Client: How does an antibody grip a helical surface crowded with lysines, with hydrophobic and acidic side chains close by? My target is a helicase-associated domain-containing protein from Prevotellaceae, possibly just one domain of it.

Target sequence: MATVNETKWLTKYQQLKDYVEQHHQLPDKKKVENRGLLNWWKYNKKLAKLDKLSEEKLRMLQELSDSRIIKSDKKALFL

Starting antibody Fv: VH: QVQLVQSGAEVKKPGASVKVSCKAFGYTFTYYRIHWVRQAPGQGLEWVGWINPYRGRTNYAQKFQGRVTMTRDTSISTAYMELSRLRSDDTAVYYCARSTFLNFLFRIWGQGTMVTVSS VL: DIQMTQSPSSVSASVGDRVTIACRASESIDDELNWYQQRPGKAPQLLIYAADILESGVPSRFSGSGSGTDFTLTINSLQPEDFATYYCQQDDSSTVTFGGGTKLEIK

Predicted starting complex, target first:
Amino acid sequence: MATVNETKWLTKYQQLKDYVEQHHQLPDKKKVENRGLLNWWKYNKKLAKLDKLSEEKLRMLQELSDSRIIKSDKKALFL
Amino acid sequence: QVQLVQSGAEVKKPGASVKVSCKAFGYTFTYYRIHWVRQAPGQGLEWVGWINPYRGRTNYAQKFQGRVTMTRDTSISTAYMELSRLRSDDTAVYYCARSTFLNFLFRIWGQGTMVTVSS
Amino acid sequence: DIQMTQSPSSVSASVGDRVTIACRASESIDDELNWYQQRPGKAPQLLIYAADILESGVPSRFSGSGSGTDFTLTINSLQPEDFATYYCQQDDSSTVTFGGGTKLEIK
Repeated sequence: MATVNETKWLTKYQQLKDYVEQHHQLPDKKKVENRGLLNWWKYNKKLAKLDKLSEEKLRMLQELSDSRIIKSDKKALFL
Repeated sequence: QVQLVQSGAEVKKPGASVKVSCKAFGYTFTYYRIHWVRQAPGQGLEWVGWINPYRGRTNYAQKFQGRVTMTRDTSISTAYMELSRLRSDDTAVYYCARSTFLNFLFRIWGQGTMVTVSS
Repeated sequence: DIQMTQSPSSVSASVGDRVTIACRASESIDDELNWYQQRPGKAPQLLIYAADILESGVPSRFSGSGSGTDFTLTINSLQPEDFATYYCQQDDSSTVTFGGGTKLEIK
């Protein structure tokens, strides 16, 4: 049974996945509608730096990042 | 324990190519990126690029685009960096370093590989 | 790319001194800044990440501060083993950028 925090994490993951599938890009930091996904992305970056993000979640985010059609985009905040 | 072990020093002539290896120990190789960072004698750190070992995706610094190729062999947990058309200003220590996919935080570095390019 | 400007390029100091090294990003990187120490002949070692978080095993005389574009590494009560070169590195883009380095020399 997923905890409340696990369910919230999976919900945000699905929102980011839906965004990437629709736009083929990670969210642009300059758009206010992306603020929730940007904050969630920064939260996971912090967890990874603190060694508090599971390998499973790292794999999920890696697969998501690899599914986009994005070359080196120096203006994107993600990856 | 987690570590990266690199191949030994290389001496090359201008126009040649060099291929440096970086073997990973103590972690799941395909779950982390491998970066290459070089340092010419007396100079600062210069990022060359990264490889994601999972599918082999790469991202190279613009300066090296067209001359660098990064590959990996997942069966032996080893990353490679090949630099072609060498010139004397490619003389440097080449480091590999590990990061996650979410950040470029380098806790784990290889010992470095000296590549000397001279006539 | 986000450019990282590091100053000074070198500093001479005595054991026991307080040393401050500055790093400036060409655009805001929030707290996504890391500091490395490199001793001669060795690979860099992580000192500080997320601007102000000390890496495990790093002496408490090291501290980081800053957010946005302006960041500082401070060494309180300089020790002989702190003789090294220090690099900042931004961690907020799809590419990696290091500062030019600050060589800390003991008088």

Consultant: Every structure and outcome here comes from computation, with no assay behind it. Numbering is sequential along each chain. HC and LC mark the antibody's heavy and light chains, and unprefixed residues are the target's. Each mutant is compared with the parent, the best design so far.

At the start, HC L102 in CDR-H3 nestles among residues including W41, L58 and L61. Acidic LC side chains pair with K29, K42, K45, K46 and K49, while CDR-H2 hydrogen-bonds around D66.

Client: Is predicted binding preserved, improved, or reduced following HC R55Y + HC L105I + LC S93G?

Consultant: Reduced. In the parent, HC L105 rests against K49, HC R55 grazes E63 and D66, and LC S93 grazes L79. The mutant cannot be placed reliably, so its contacts offer no explanation.

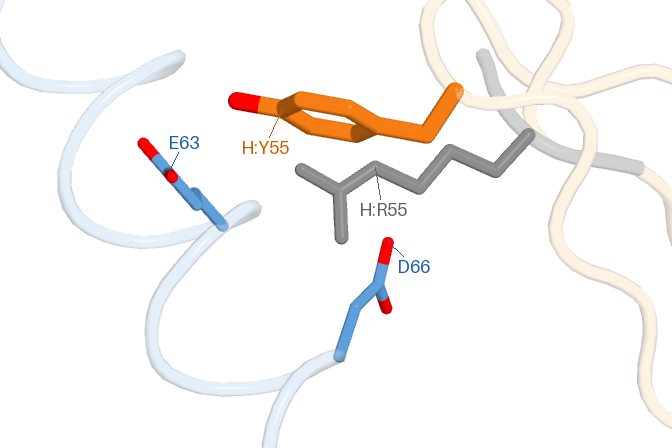
HC R55Y near E63 and D66, with the old side chain gray, the new one orange and target residues blue. Throughout, dashed lines are the polar contacts of just the one model drawn; the text counts only contacts that most of the models share.

Client: Is the LC Y49Q mutant predicted to be a stronger binder?

Consultant: No, a weaker one. This framework tyrosine lies against K49 and L50, and with glutamine no dependable pose emerges. The ring probably gives their hydrocarbon portions a broad surface that an amide cannot.

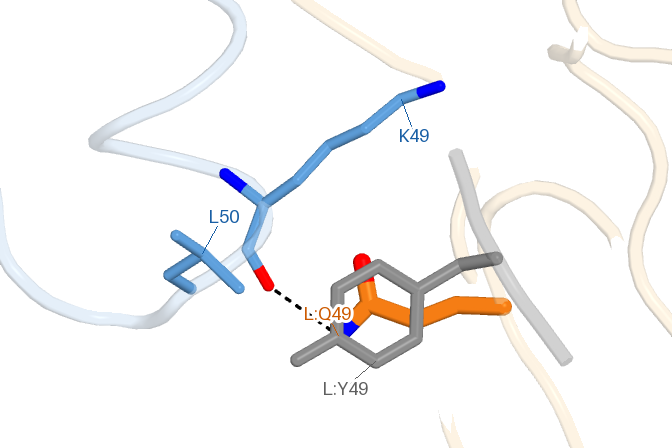
LC Y49Q with target residues K49 and L50.

Client: Is HC Y31W + HC R55K + LC E32W a stronger or weaker binder than the parent?

Consultant: Weaker, by prediction. The parent's HC Y31 contacts E55 and R59, and LC E32 forms salt bridges with K45 and K49. Replacing that carboxylate with a bulky indole is a plausible cost, but the mutations come together and the new pose is uncertain.

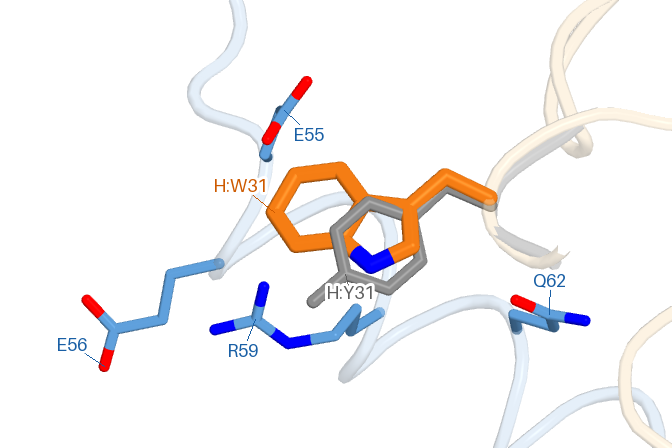
HC Y31W laid onto the parent's pose, with E55, E56, R59 and Q62.

Client: Does LC S28E + LC E55Q + LC S94L preserve, improve, or reduce binding?

Consultant: It improves predicted binding and becomes the parent. LC S94 in CDR-L3 only brushes the target's tail, whereas leucine settles against R68 and I70. LC E28 makes a backbone hydrogen bond to K29, and LC position 55 has no lasting contact either way. The pose shifts, bringing HC N59 onto I70 and pairing HC R33 with D66. Nonpolar packing around I70 may help, though no mutation is isolated.

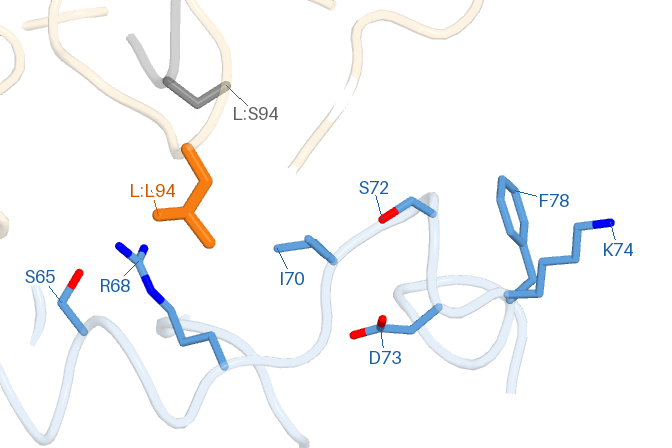
LC S94L with target residues including R68, I70, D73 and F78.

Client: Is HC S99A + HC F101H + LC I29V a stronger binder?

Consultant: No, it is computed to be weaker. Histidine keeps the phenylalanine's contact with Q62, adds a hydrogen bond to it and reaches L58. The other two positions have little or no target contact before or after. Elsewhere, HC N59 leaves I70 and HC R57 loses its bond to the R68 backbone. This mutant alone cannot show which mutation is responsible.

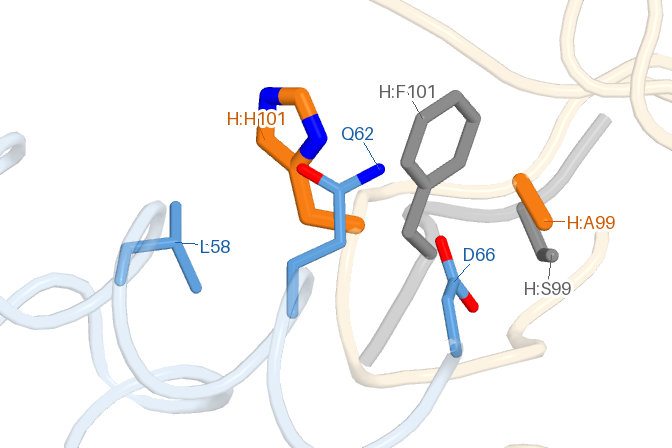
HC F101H + HC S99A with L58, Q62 and D66.

Client: Does HC R107K + LC I53W + LC L94F bind more strongly or more weakly than the parent?

Consultant: Far more weakly, in the prediction. HC K107 gains a salt bridge with D51 and LC W53 leans on L50, but LC F94 sits against F78 instead of R68 and I70. The pose moves, and HC R57 loses its bonds to the D66 and R68 backbone. The new contacts seem poor compensation for that grip.

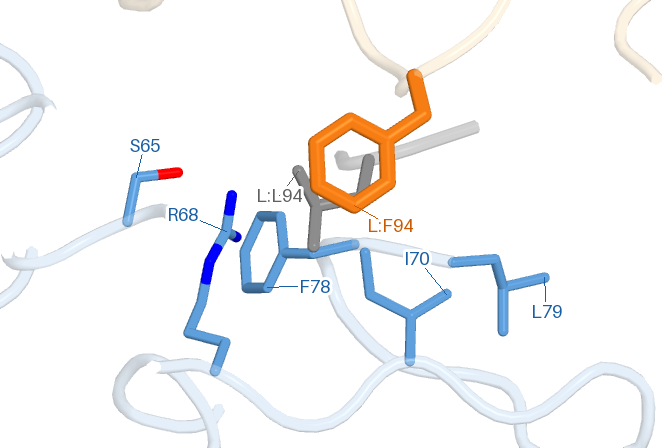
LC L94F with S65, R68, I70, F78 and L79.

Client: Is modelled binding preserved, improved, or reduced following LC Y49L + LC I53L + LC D92Y?

Consultant: Reduced. Both leucines roughly keep their predecessors' contacts. LC D92, however, forms salt bridges with K29 and K42, while tyrosine merely skims L79. The lost charge pairing is a likely cost, along with a shifted pose that again breaks HC R57's bonds to the target backbone.

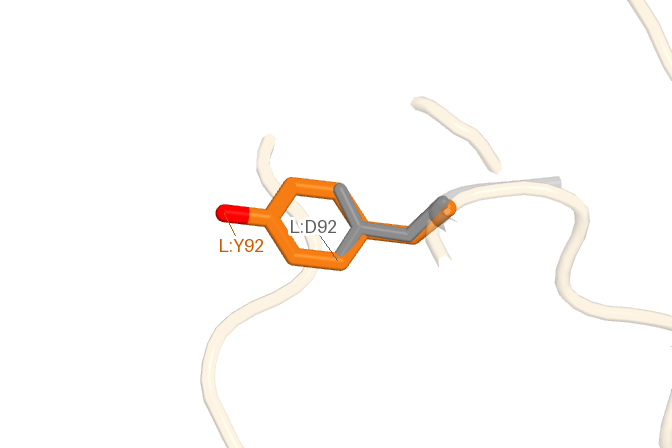
LC D92Y with the parent laid onto the new pose and no target residue near enough to draw.

Client: Is HC S99A alone a stronger binder?

Consultant: No, it is predicted to be weaker. Neither serine nor alanine holds a target contact, and the mutant even gains packing on E55 and A48, so contacts don't explain this. The hydroxyl may help shape CDR-H3, and its loss may also have hurt the earlier mutant containing HC S99A.

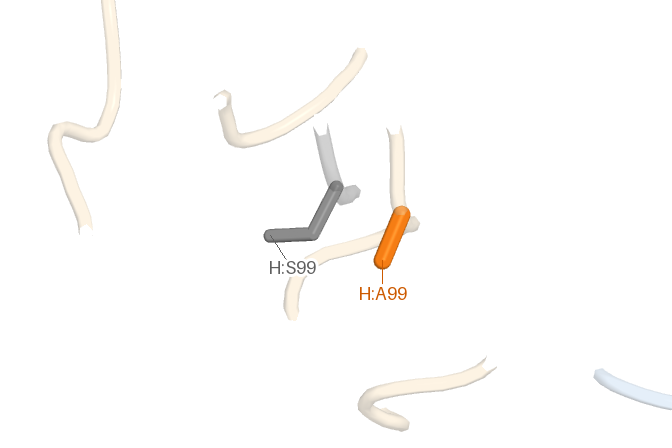
HC S99A, with no target residue close enough to show.

Client: Is HC N103M + LC E32Q + LC L94S expected to be stronger or weaker than the parent?

Consultant: Much weaker. In the parent, HC N103 hydrogen-bonds to the K45 backbone, LC E32 pairs with that lysine's charge, and LC L94 covers R68 and I70. The mutant removes the amide, the charge and the nonpolar bulk together. It has no trustworthy pose, and the losses cannot be separated.

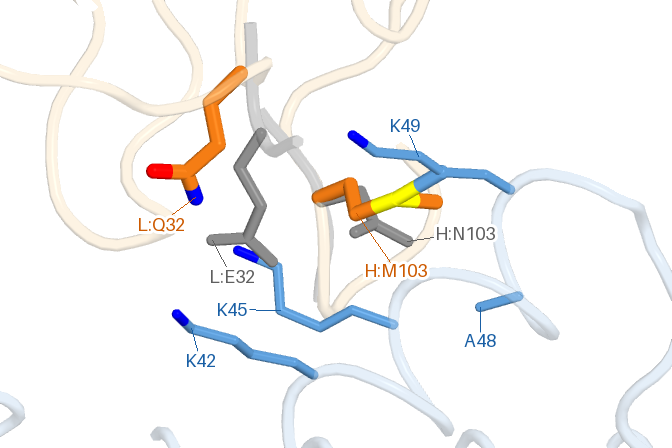
HC N103M + LC E32Q with K42, K45, A48 and K49.

Client: Is binding preserved, improved, or reduced following HC F101H + LC D52S + LC T95S?

Consultant: Improved, as modelled, and all three carry forward. Histidine lies against Q62 just as phenylalanine does, and neither LC position engages the target before or after. The contacts leave the gain unexplained, though a smaller, polar ring may suit the surroundings of Q62.

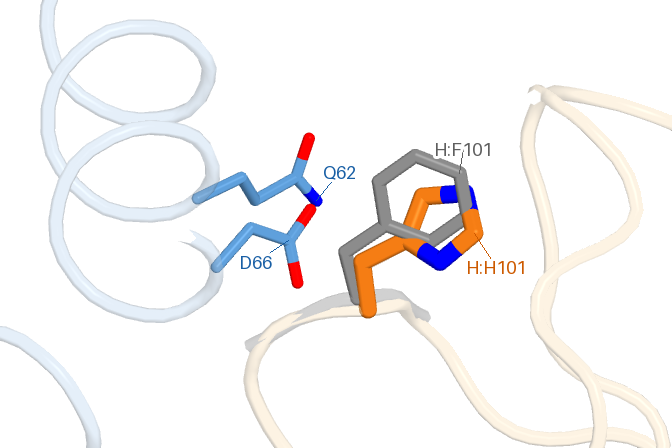
HC F101H with Q62 and D66.

Client: Is HC R57A + HC H101F + LC D30L a stronger binder?

Consultant: No, its predicted binding is weaker. HC R57 bonds to the D66 and R68 backbone, touches I70 and pairs with D73, while alanine only grazes F78. LC L30 still touches K42 but cannot form the aspartate's salt bridge, and HC F101 hardly meets Q62. Any of these losses could contribute.

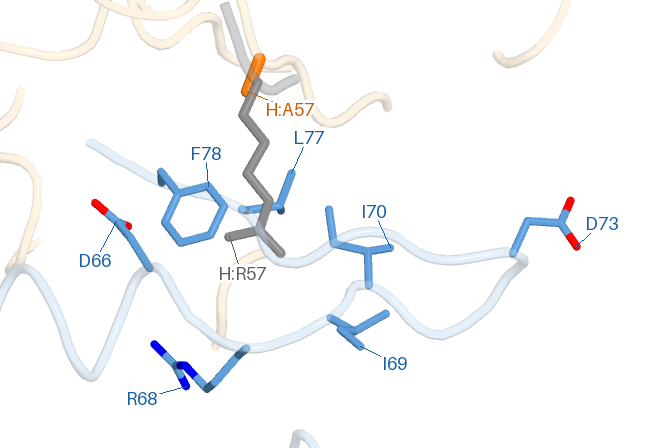
HC R57A with target residues including D66, R68, I70, D73 and F78.

Client: Is HC H101F by itself a stronger or weaker binder than the parent?

Consultant: Far weaker, by computation. Both rings contact Q62, but with phenylalanine, HC N103 loses its packing against K45 and LC D30 its packing against K42. This reversal isolates the preference for histidine in this parent. Its polar ring may help seat the loop, although the contact changes look modest for so large a drop.

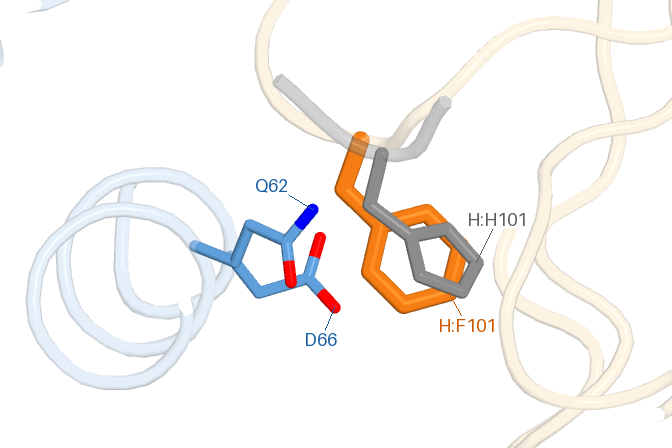
HC H101F with Q62 and D66.

Client: Does HC R33L preserve, improve, or reduce predicted binding?

Consultant: It improves it, giving a new parent. The CDR-H1 arginine's salt bridge with D66 disappears, and leucine makes no consistent target contact. However, HC R57 now pairs with D66, and HC H101 gains a backbone hydrogen bond to Q62. Perhaps the two arginines compete for one carboxylate, and removing one lets the neighbors settle.

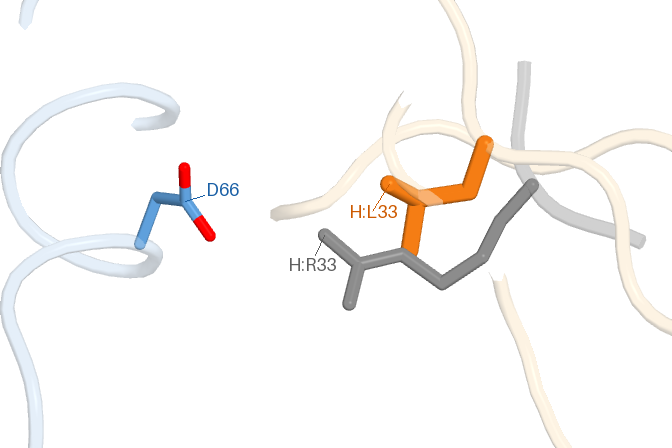
HC R33L with target residue D66.

Client: Is HC H101F + HC N103D + LC E32D a stronger binder?

Consultant: No, it is predicted to be much weaker. In this parent, HC H101 hydrogen-bonds with Q62, S65 and D66. Phenylalanine reaches W41, L58 and L61 but makes none of those bonds. HC D103 loses the bond to the K45 backbone, and the shorter LC D32 keeps K45 while trading K42 for K49. Added nonpolar contact apparently cannot replace the polar network.

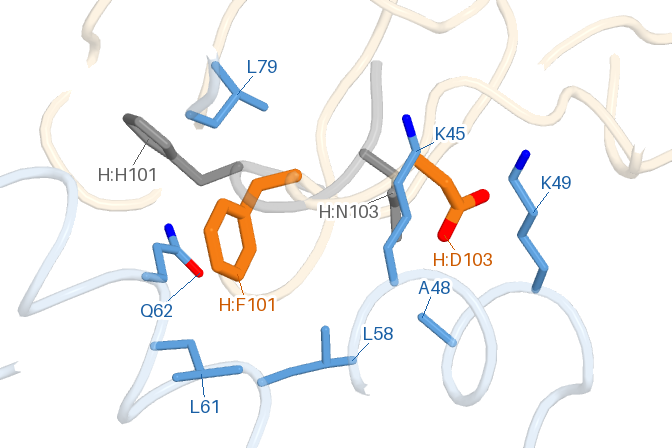
HC H101F + HC N103D with target residues including K45, K49, L58, L61 and Q62.

Client: Is HC N103Y stronger or weaker than the parent?

Consultant: Neither, its predicted binding is about on par, and the parent stays. Tyrosine gives up the bond to the K45 backbone but still lies along K45 and K49 and adds A48. That packing, with a new salt bridge from LC D91 to K45, may offset the loss.

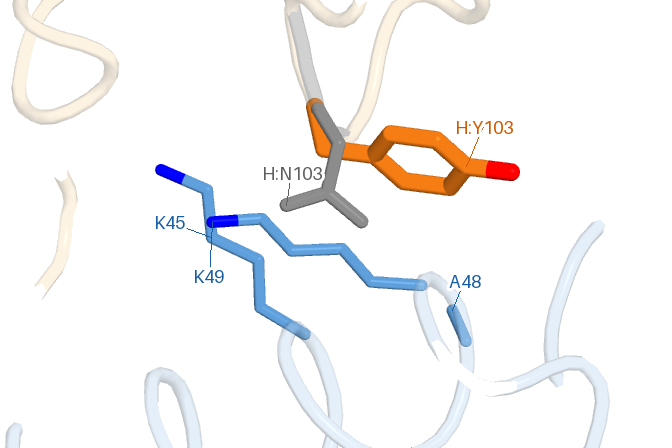
HC N103Y with K45, A48 and K49.

Client: Is computed binding preserved, improved, or reduced following HC H101N + LC E32N + LC D92Q?

Consultant: Greatly reduced. HC N101 still hydrogen-bonds with Q62, S65 and D66. LC N32 offers hydrogen bonds in place of salt bridges, and LC Q92 lets go of K29 and K42. LC E27 and LC E28 also lose their bonds to K29. Neutralizing two acids beside these lysines is a likely cause, though losing the histidine may matter too.

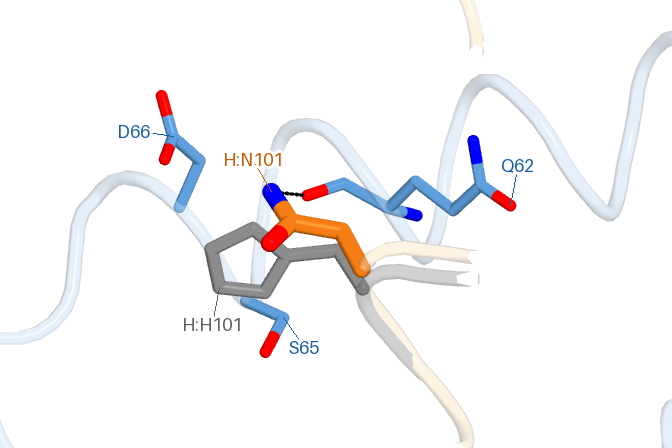
HC H101N with Q62, S65 and D66.

Client: Which design comes out best overall?

Consultant: The one carrying HC R33L + HC F101H + LC S28E + LC D52S + LC E55Q + LC S94L + LC T95S. It is predicted to bind far better than the start, with a confidently modelled interface.

Final sequence: VH: QVQLVQSGAEVKKPGASVKVSCKAFGYTFTYYLIHWVRQAPGQGLEWVGWINPYRGRTNYAQKFQGRVTMTRDTSISTAYMELSRLRSDDTAVYYCARSTHLNFLFRIWGQGTMVTVSS VL: DIQMTQSPSSVSASVGDRVTIACRASEEIDDELNWYQQRPGKAPQLLIYAASILQSGVPSRFSGSGSGTDFTLTINSLQPEDFATYYCQQDDSLSVTFGGGTKLEIK

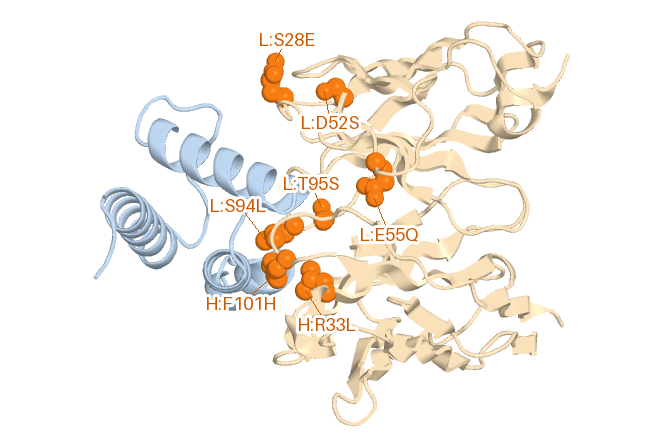
The final complex, with the target pale blue, the binder pale orange and side chains that differ from the start as orange spheres.

Client: So what does this target want from a binder?

Consultant: The predictions favor carboxylates facing its lysines: LC E27, LC D30, LC D31, LC E32, LC D91 and LC D92 together meet K29, K42, K45, K46 and K49. Nonpolar packing comes from HC L102 against W41, L58 and L61, LC Y49 against K49 and L50, and LC L94 against R68 and I70.

Around Q62, S65 and D66 they favor hydrogen-bonding partners, especially histidine at HC 101, with HC R57 holding the nearby backbone and pairing with D66 and D73. They also prefer leucine to arginine at HC 33 and serine to alanine at HC 99, while HC 103 accepts asparagine or tyrosine.

The clearest mutations to avoid are HC H101F, HC S99A and LC Y49Q, each unfavorable alone. Neutralizing the lysine-facing acids, shortening HC R57 or replacing LC L94 also looks costly in the predictions, but that evidence comes only from combined mutations.